Residue replacements in a minibinder against a CENP-V/GFA domain protein

The target is a CENP-V/GFA domain-containing protein from Pseudomonadota.

Target sequence: MTLEATCCCKQISITLSDKPEMNSVCNCTNCKQRTGSAFGISTYFKTNAVLEKSGETKIYKFWHKEQDHEQNRHFCTQCGTTLYWTISTMPNLIGVAGGCFSASEIVEPTHTLNNSNKCQWISFPSNWQVQE

Starting binder: GVKVKAKLIPKKDKKGREYYELQVEVEADGKTETFELRLGDFFGGLEFSVSSDNKVRLRADDAVVESQLKNLNNPKEVAKQVKEAVLKLLSKFQ

Computed backbone of the complex, before any changes:
Amino acid sequence: MTLEATCCCKQISITLSDKPEMNSVCNCTNCKQRTGSAFGISTYFKTNAVLEKSGETKIYKFWHKEQDHEQNRHFCTQCGTTLYWTISTMPNLIGVAGGCFSASEIVEPTHTLNNSNKCQWISFPSNWQVQE
Amino acid sequence: GVKVKAKLIPKKDKKGREYYELQVEVEADGKTETFELRLGDFFGGLEFSVSSDNKVRLRADDAVVESQLKNLNNPKEVAKQVKEAVLKLLSKFQ
């Protein structure tokens, strides 16, 4: 099974050979600001599942004060989409923006994170695991 | 005092997606409390231990969570503390 995520202008892409290790909706302020949305979808894969990275990215180095780690966020130099990132304390994983997969390839999240910071007007499926 | 057992059980959901379920049993003051928590495939490598001085330690990849267990005669409070440590490890994926 092969999955592909692309930025808005399609100049950058990432192709993965396997299913994600973890797929969550995150309600933290950091994920909201990364996406400009009411939540982010963080889809994590093993680094050895990456088949190809295409196009030119720049890196925003982000220090996550609360989690005490560094993220290297790769964004498109043409359209600005943050497509994937790495976390210093999880060197064998790569995070991919779940909304950047095609509609037929978007994997349903299994749980939410930081639910106490969820926008009041959003409801997620009741069968998802909730983490505050 | 307190005994904590943890198992990672491989499972599949209705859609055939593989995951792990963390099953925790806490025995304290002659009473037993249990809980289950769904984890992703990555947590098949989760390291879980409780030290002789009742410190719970969780590790996934290079990420570590440690927490001192308190209220050791109350199995519900101990179980809550273990669950909170697991959830803190999950928050590292933010």
């Amino acid at each position: 099974m092969t999955l592909e995520a692309t930025c808005c202008c399609k100049q950058i892409s990432i192709t993965l050979s396997d299913k994600p290790e973890m797929n969550s909706v995150c309600n933290c302020t950091n994920c909201k600001q990364r996406t400009g949305s009411a939540f982010g979808i963080s889809t994590y894969f093993k680094t050895n599942a990456v088949l190809e990275k295409s196009g030119e990215t720049k890196i925003y180095k982000f220090w996550h004060k609360e989690q005490d780690h560094e993220q290297n966020r790769h964004f498109c130099t043409q359209c600005g989409t943050t497509l994937y990132w790495t976390i210093s304390t999880m060197p064998n994983l790569i995070g991919v923006a779940g909304g950047c997969f095609s509609a037929s390839e978007i994997v349903e999240p299994t749980h939410t994170l930081n639910n106490s910071n969820k926008c009041q007007w959003i409801s997620f499926p009741s069968n998802w695991q909730v983490q505050e | 005092g307190v005994k904590v057992k943890a198992k990672l059980i491989p499972k599949k959901d209705k859609k055939g997606r593989e995951y792990y379920e963390l099953q925790v049993e806490v025995e304290a003051d002659g009473k037993t409390e249990t809980f289950e928590l769904r984890l992703g495939d990555f947590f098949g490598g989760l390291e879980f231990s409780v030290s002789s001085d009742n410190k719970v330690r969780l590790r996934a990849d290079d990420a570590v969570v440690e927490s001192q267990l308190k209220n050791l005669n109350n199995p519900k409070e101990v179980a809550k503390q273990v669950k909170e440590a697991v959830l803190k490890l999950l928050s590292k994926f933010q």

Nothing here is measured in a laboratory: every structure and every effect on binding is a computer prediction.

Mutant 1. Q94→L replaces the binder's last residue, which lies against target C26 and C28 and hydrogen-bonds to Q71 and N114. Should it be adopted, the target is predicted to be held more weakly. No reliable pose emerges, but leucine's inability to form side-chain hydrogen bonds is a plausible cause.

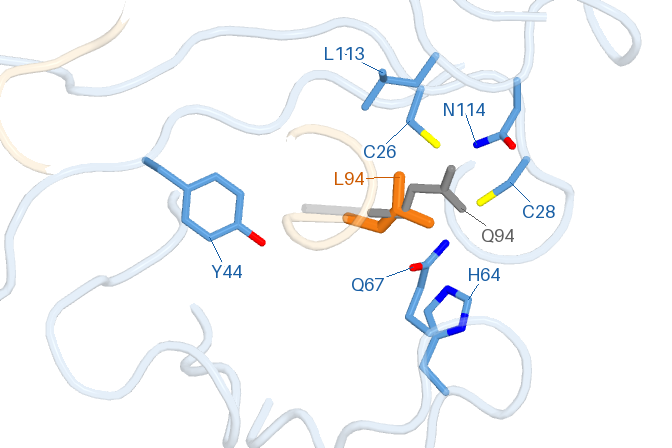
Q94→L near target C26, C28 and N114, with the old side chain gray, the new one orange and target residues blue. Each close-up shows one of several predicted models, with close polar atoms joined by dashes; the discussion ignores those that don't recur across predictions.

Mutant 2. F93→R alters a residue in the binder's second helix that rests on target M22, Y44, M90 and L93. The predicted effect on binding, judged against the baseline (the best design so far), is a large reduction. The complex cannot be modelled with confidence; this hydrophobic patch probably accommodates a charge poorly.

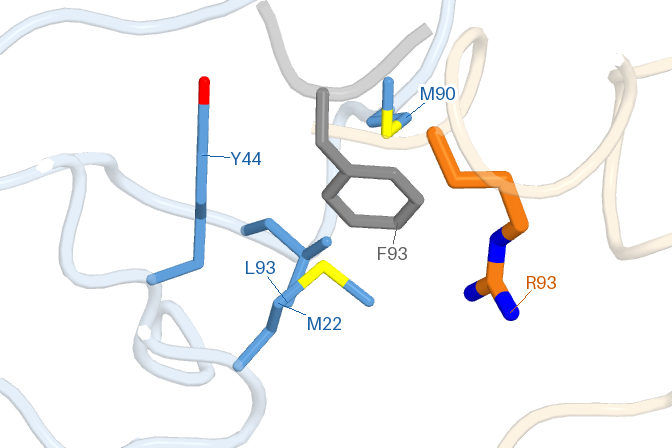
F93→R overlaid on the earlier pose, with target M22, Y44, M90 and L93.

Mutant 3. R38→M changes a binder strand residue whose backbone hydrogen-bonds to target Q129. The mutant is predicted to engage the target about as strongly as the baseline does. Methionine only grazes target T110, while binder E84 gains a hydrogen bond to target Q131. The arginine's charge appears dispensable, but the replacement is not kept.

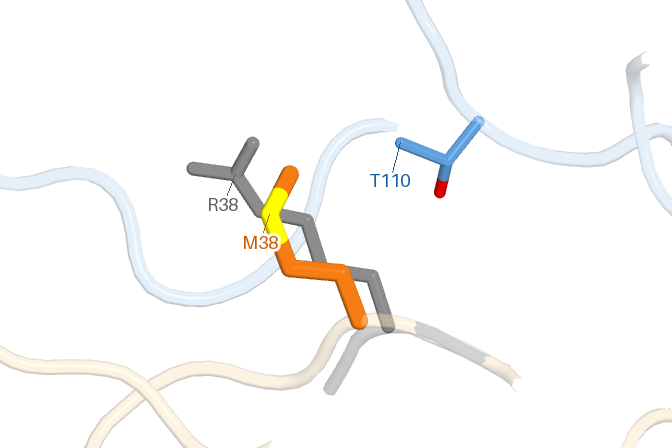
R38→M beside target T110, with the old binder overlaid on the new pose.

Mutant 4. G40→N + L87→I changes a binder loop glycine that brushes target E21 and a helix leucine that rests on target Q131. Grafting both onto the baseline greatly loosens its predicted grip. No dependable pose results. Asparagine may crowd the loop, or β-branched isoleucine may unsettle the helix; neither is tested alone.

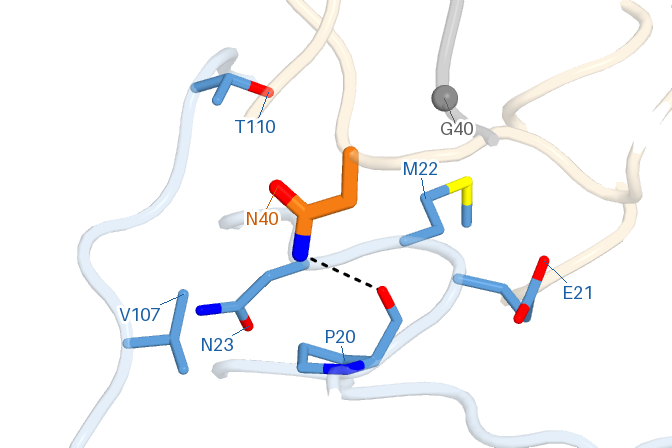
G40→N near target P20, E21 and M22.

Mutant 5. F93→T again replaces the binder ring lying on target M22, Y44, M90 and L93. With it, the binder is expected to bind far less avidly. Its placement is uncertain, but threonine's hydroxyl may suit the nonpolar patch poorly, and its branching tends to disfavor helices.

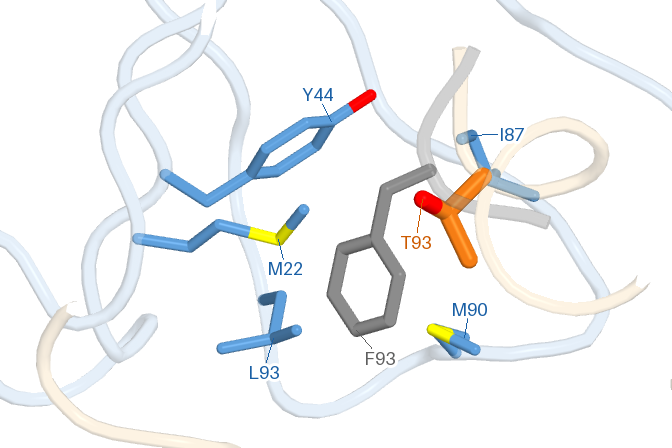
F93→T among target M22, Y44, I87, M90 and L93.

Mutant 6. L87→A shortens the binder leucine that meets target Q131. Predicted binding is essentially preserved. Alanine scarcely reaches Q131, suggesting that this contact contributes little in the starting design. The baseline stands.

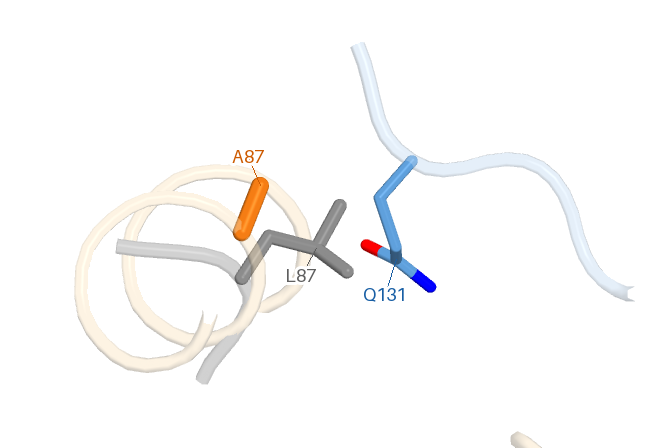
L87→A beside target Q131.

Mutant 7. A63→E alters a binder strand residue that shares a backbone hydrogen bond with target T89. Should it be adopted, a weaker hold is predicted. The model settles on no clear pose, though a carboxylate may be unwelcome near the nonpolar side chain of target M90.

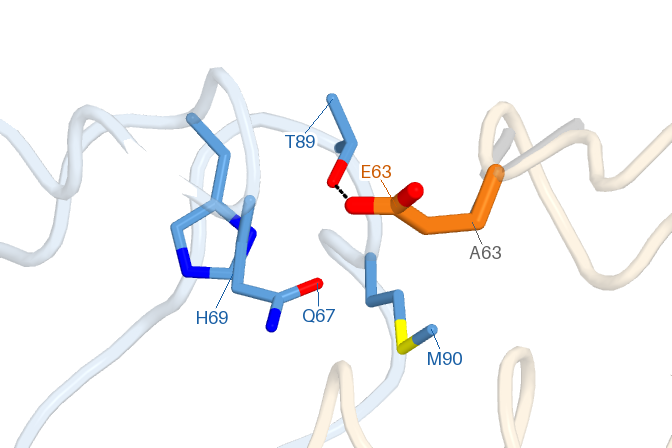
A63→E near target Q67, H69, T89 and M90.

Mutant 8. Q94→Y puts a ring in place of the binder glutamine that contacts target C26, C28, Q71 and N114. The computed effect on binding is a reduction, and the pose is unreliable. Since leucine also falls short, the site may favor glutamine's slender, flexible amide.

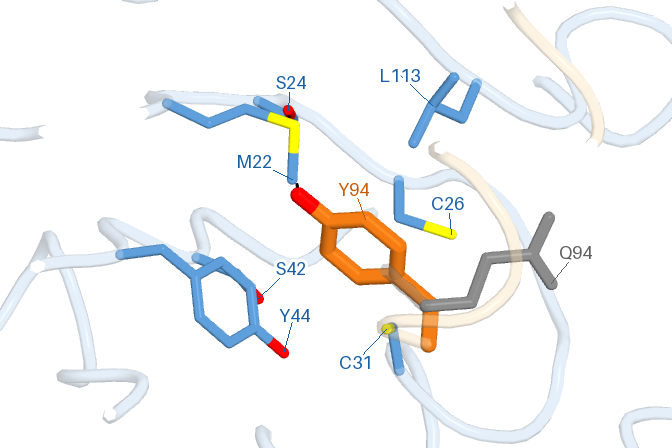
Q94→Y near target S24, C26, S42 and Y44.

Mutant 9. R38→S + L90→K changes the binder residue backbone-bonded to target Q129 and a helix leucine lightly touching target M22, L113 and Q131. This mutant is predicted to engage the target far less strongly than the baseline does. No trustworthy pose is available. Because R38→M is tolerated, suspicion falls on the lysine's charge near hydrophobic residues, though serine could also weaken the strand.

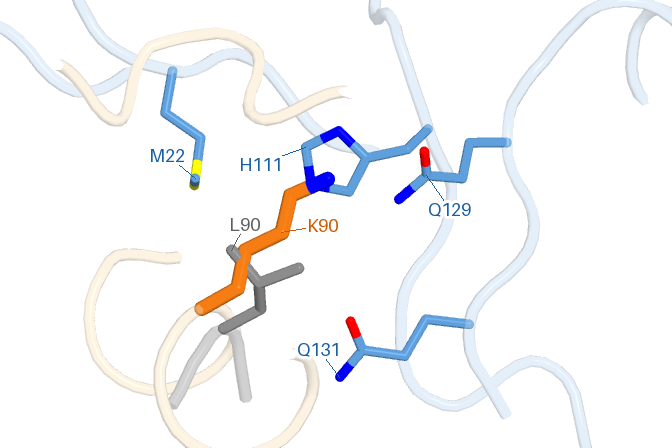
L90→K overlaid on the earlier pose, with target M22, H111, Q129 and Q131.

Mutant 10. D41→H + F93→A replaces a residue of the binder's first helix, salt-bridged to target K19 and backbone-bonded to E21, along with the ring on the hydrophobic patch. Grafting both onto the baseline leaves its predicted grip about unchanged, and neither is kept. H41 retains a backbone bond to target E21 and hydrogen-bonds to K46. A93 still contacts target Y44, and binder K92 gains a backbone bond to target H69. Compensation is possible, but nonpolar character may matter more than size at binder position 93.

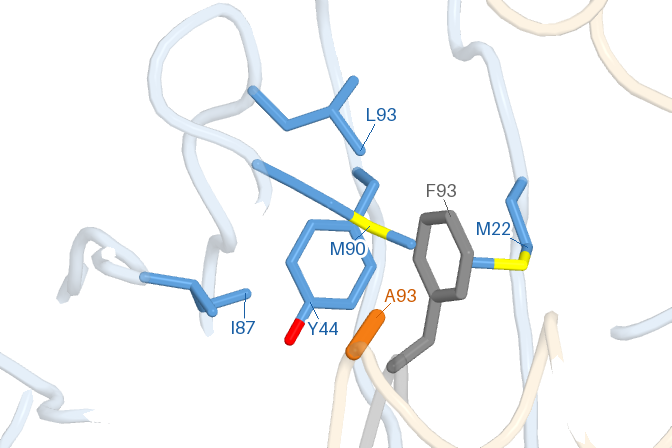
F93→A among target M22, Y44, I87, M90 and L93.

Mutant 11. E84→N changes a binder helix residue with no persistent target contact. With it, the binder is expected to bind more avidly, and this mutant becomes the baseline. N84 rests on the target's terminal E132 and hydrogen-bonds to its backbone, and binder K80 also reaches E132. Removing a negative charge probably eases the approach to this acidic tail.

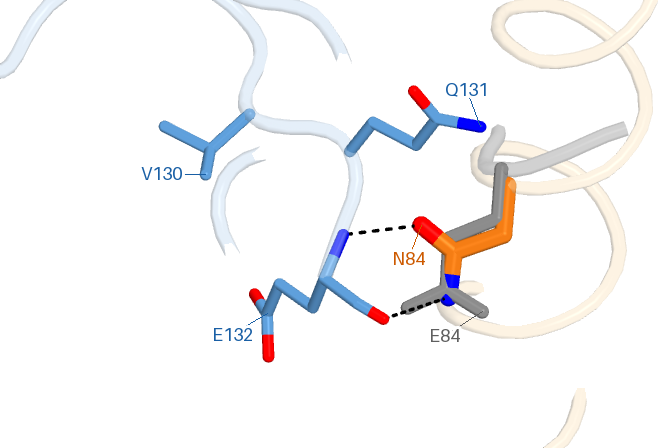
E84→N near target V130, Q131 and E132, with the old binder overlaid on the new pose.

Mutant 12. D61→Q lengthens a binder loop residue that now only skims target T89 and M90. Predicted binding is improved, and the replacement joins E84→N in the baseline. Q61 lies against target M90, which probably suits a longer, uncharged neighbor. Elsewhere, binder L39 meets target M22, and binder D41 pairs with target K46 while nearing the like-charged E21. The N84 hydrogen bond and K80 contact with target E132 disappear, as does binder L37's contact with target H111, so the gain may reflect a broader shift.

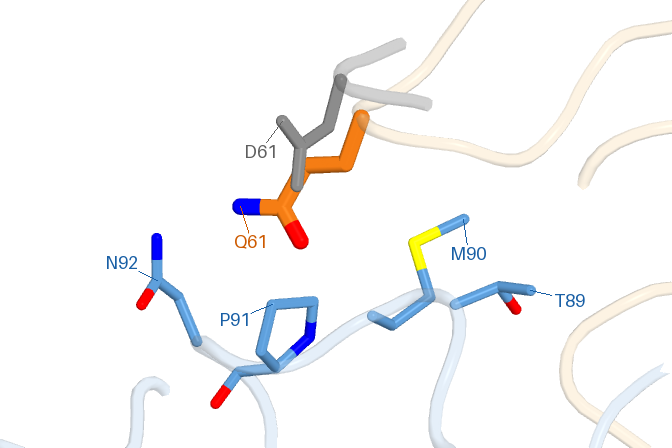
D61→Q beside target T89, M90, P91 and N92.

Mutant 13. L37→Q + F42→I changes a binder strand leucine resting on target Q129 and a first-helix ring resting on target E21 and L93. Should the pair be adopted, the target is predicted to be held more weakly. Q37 hydrogen-bonds to target T110 and H111, while I42 keeps the ring's contacts and adds K46. However, binder L39 leaves target M22 and binder F43 leaves target E21. The new polar bonds may not repay this lost packing, and neither replacement can be singled out.

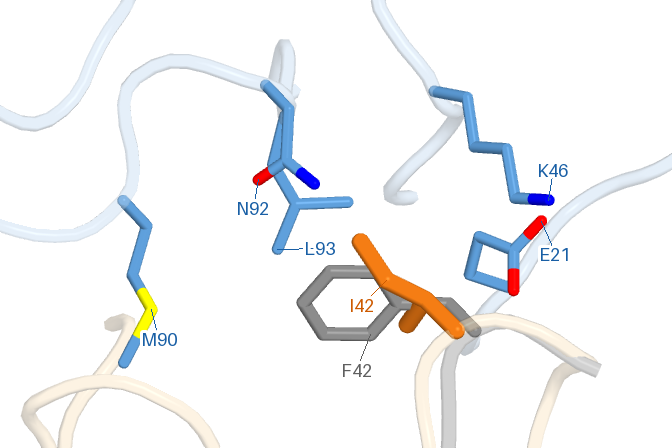
F42→I near target E21, K46, M90 and L93.

Mutant 14. G40→H + F43→M replaces the binder glycine, now backbone-bonded to target E21, and a ring lying on E21 and M22. The predicted effect on binding is a large reduction, with no credible pose. Both mutants that replace G40 fare badly, hinting that a side chain obstructs this close approach, although each carries a second replacement.

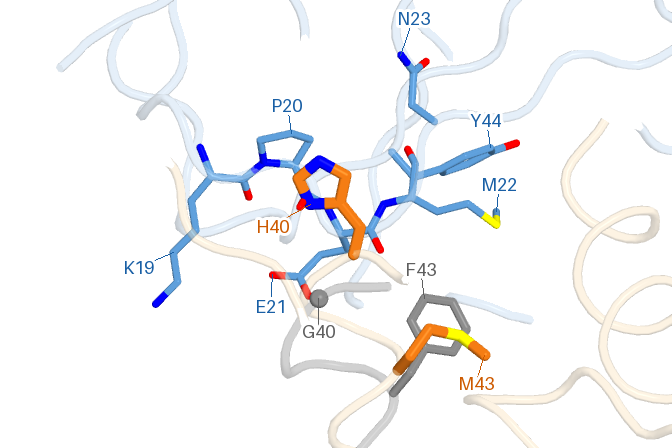
G40→H + F43→M overlaid on the earlier pose, with target K19, E21, M22 and Y44.

Mutant 15. D41→N neutralizes the binder aspartate that is backbone-bonded to target E21, close to its charge, and salt-bridged to K46. The mutant is predicted to engage the target far less strongly than the baseline does. The backbone bond survives and contacts with target E132 return, but the salt bridge goes, as does packing by binder L39, F43 and K92. Reaching target K46 may matter more than charge itself, since histidine does so in mutant 10, albeit in a different background.

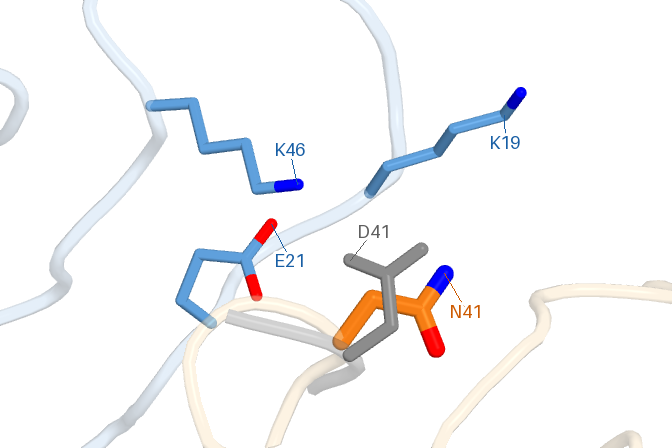
D41→N near target K19, E21 and K46.

Mutant 16. A63→L + F93→M replaces a binder alanine now just brushing target T89 and M90, and the ring on target M22, Y44, M90 and L93. Grafting both onto the baseline improves its predicted grip, and both are kept. L63 rests on target T89 and M90. M93 exchanges target L93 for I87 and retains the other contacts, including the backbone bond to Y44, while binder F42 gains target M90. Fuller nonpolar packing around M90 is the likely benefit, though the credit cannot be divided.

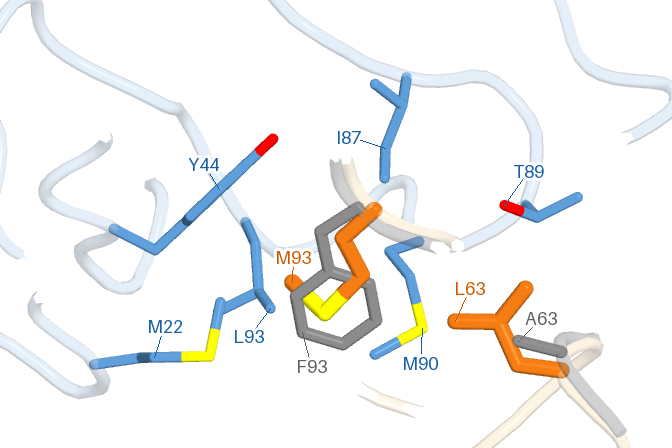
A63→L + F93→M among target M22, Y44, I87, T89, M90 and L93.

The best design is mutant 16, carrying D61→Q + A63→L + E84→N + F93→M. It has a confidently modelled interface and is predicted to bind far better than the starting binder.

Final binder: GVKVKAKLIPKKDKKGREYYELQVEVEADGKTETFELRLGDFFGGLEFSVSSDNKVRLRAQDLVVESQLKNLNNPKEVAKQVKNAVLKLLSKMQ

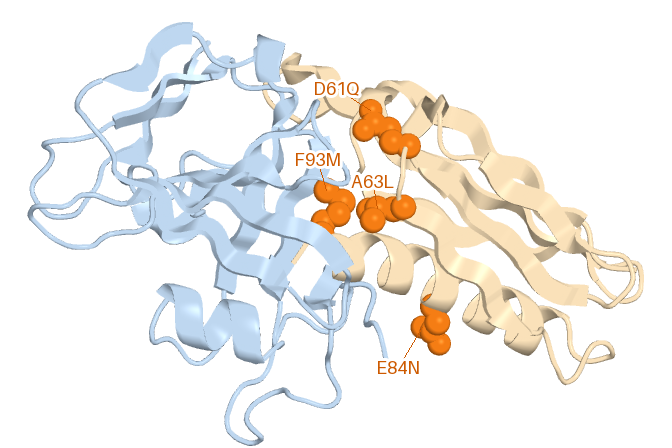
The final complex, with the target pale blue, the binder pale orange and the replaced side chains as orange spheres.

The predictions favor nonpolar cover for the target's M22, Y44, I87, M90 and L93. Binder position 93 is central, with methionine or phenylalanine, and F42, L63 and the uncharged Q61 surround target M90. Binder L39, F43 and L90 lie against target M22.

At the polar margins, the predictions favor backbone bonds from binder positions 40 to 42 to target E21, probably helped by glycine at 40, and a side chain at 41 that reaches target K46. They also favor glutamine at binder position 94, near target C26, and asparagine over glutamate at 84, near the target's acidic tail. They disfavor arginine or threonine at binder position 93, glutamate at 63, asparagine at 41, leucine or tyrosine at 94 and, less certainly, lysine at 90.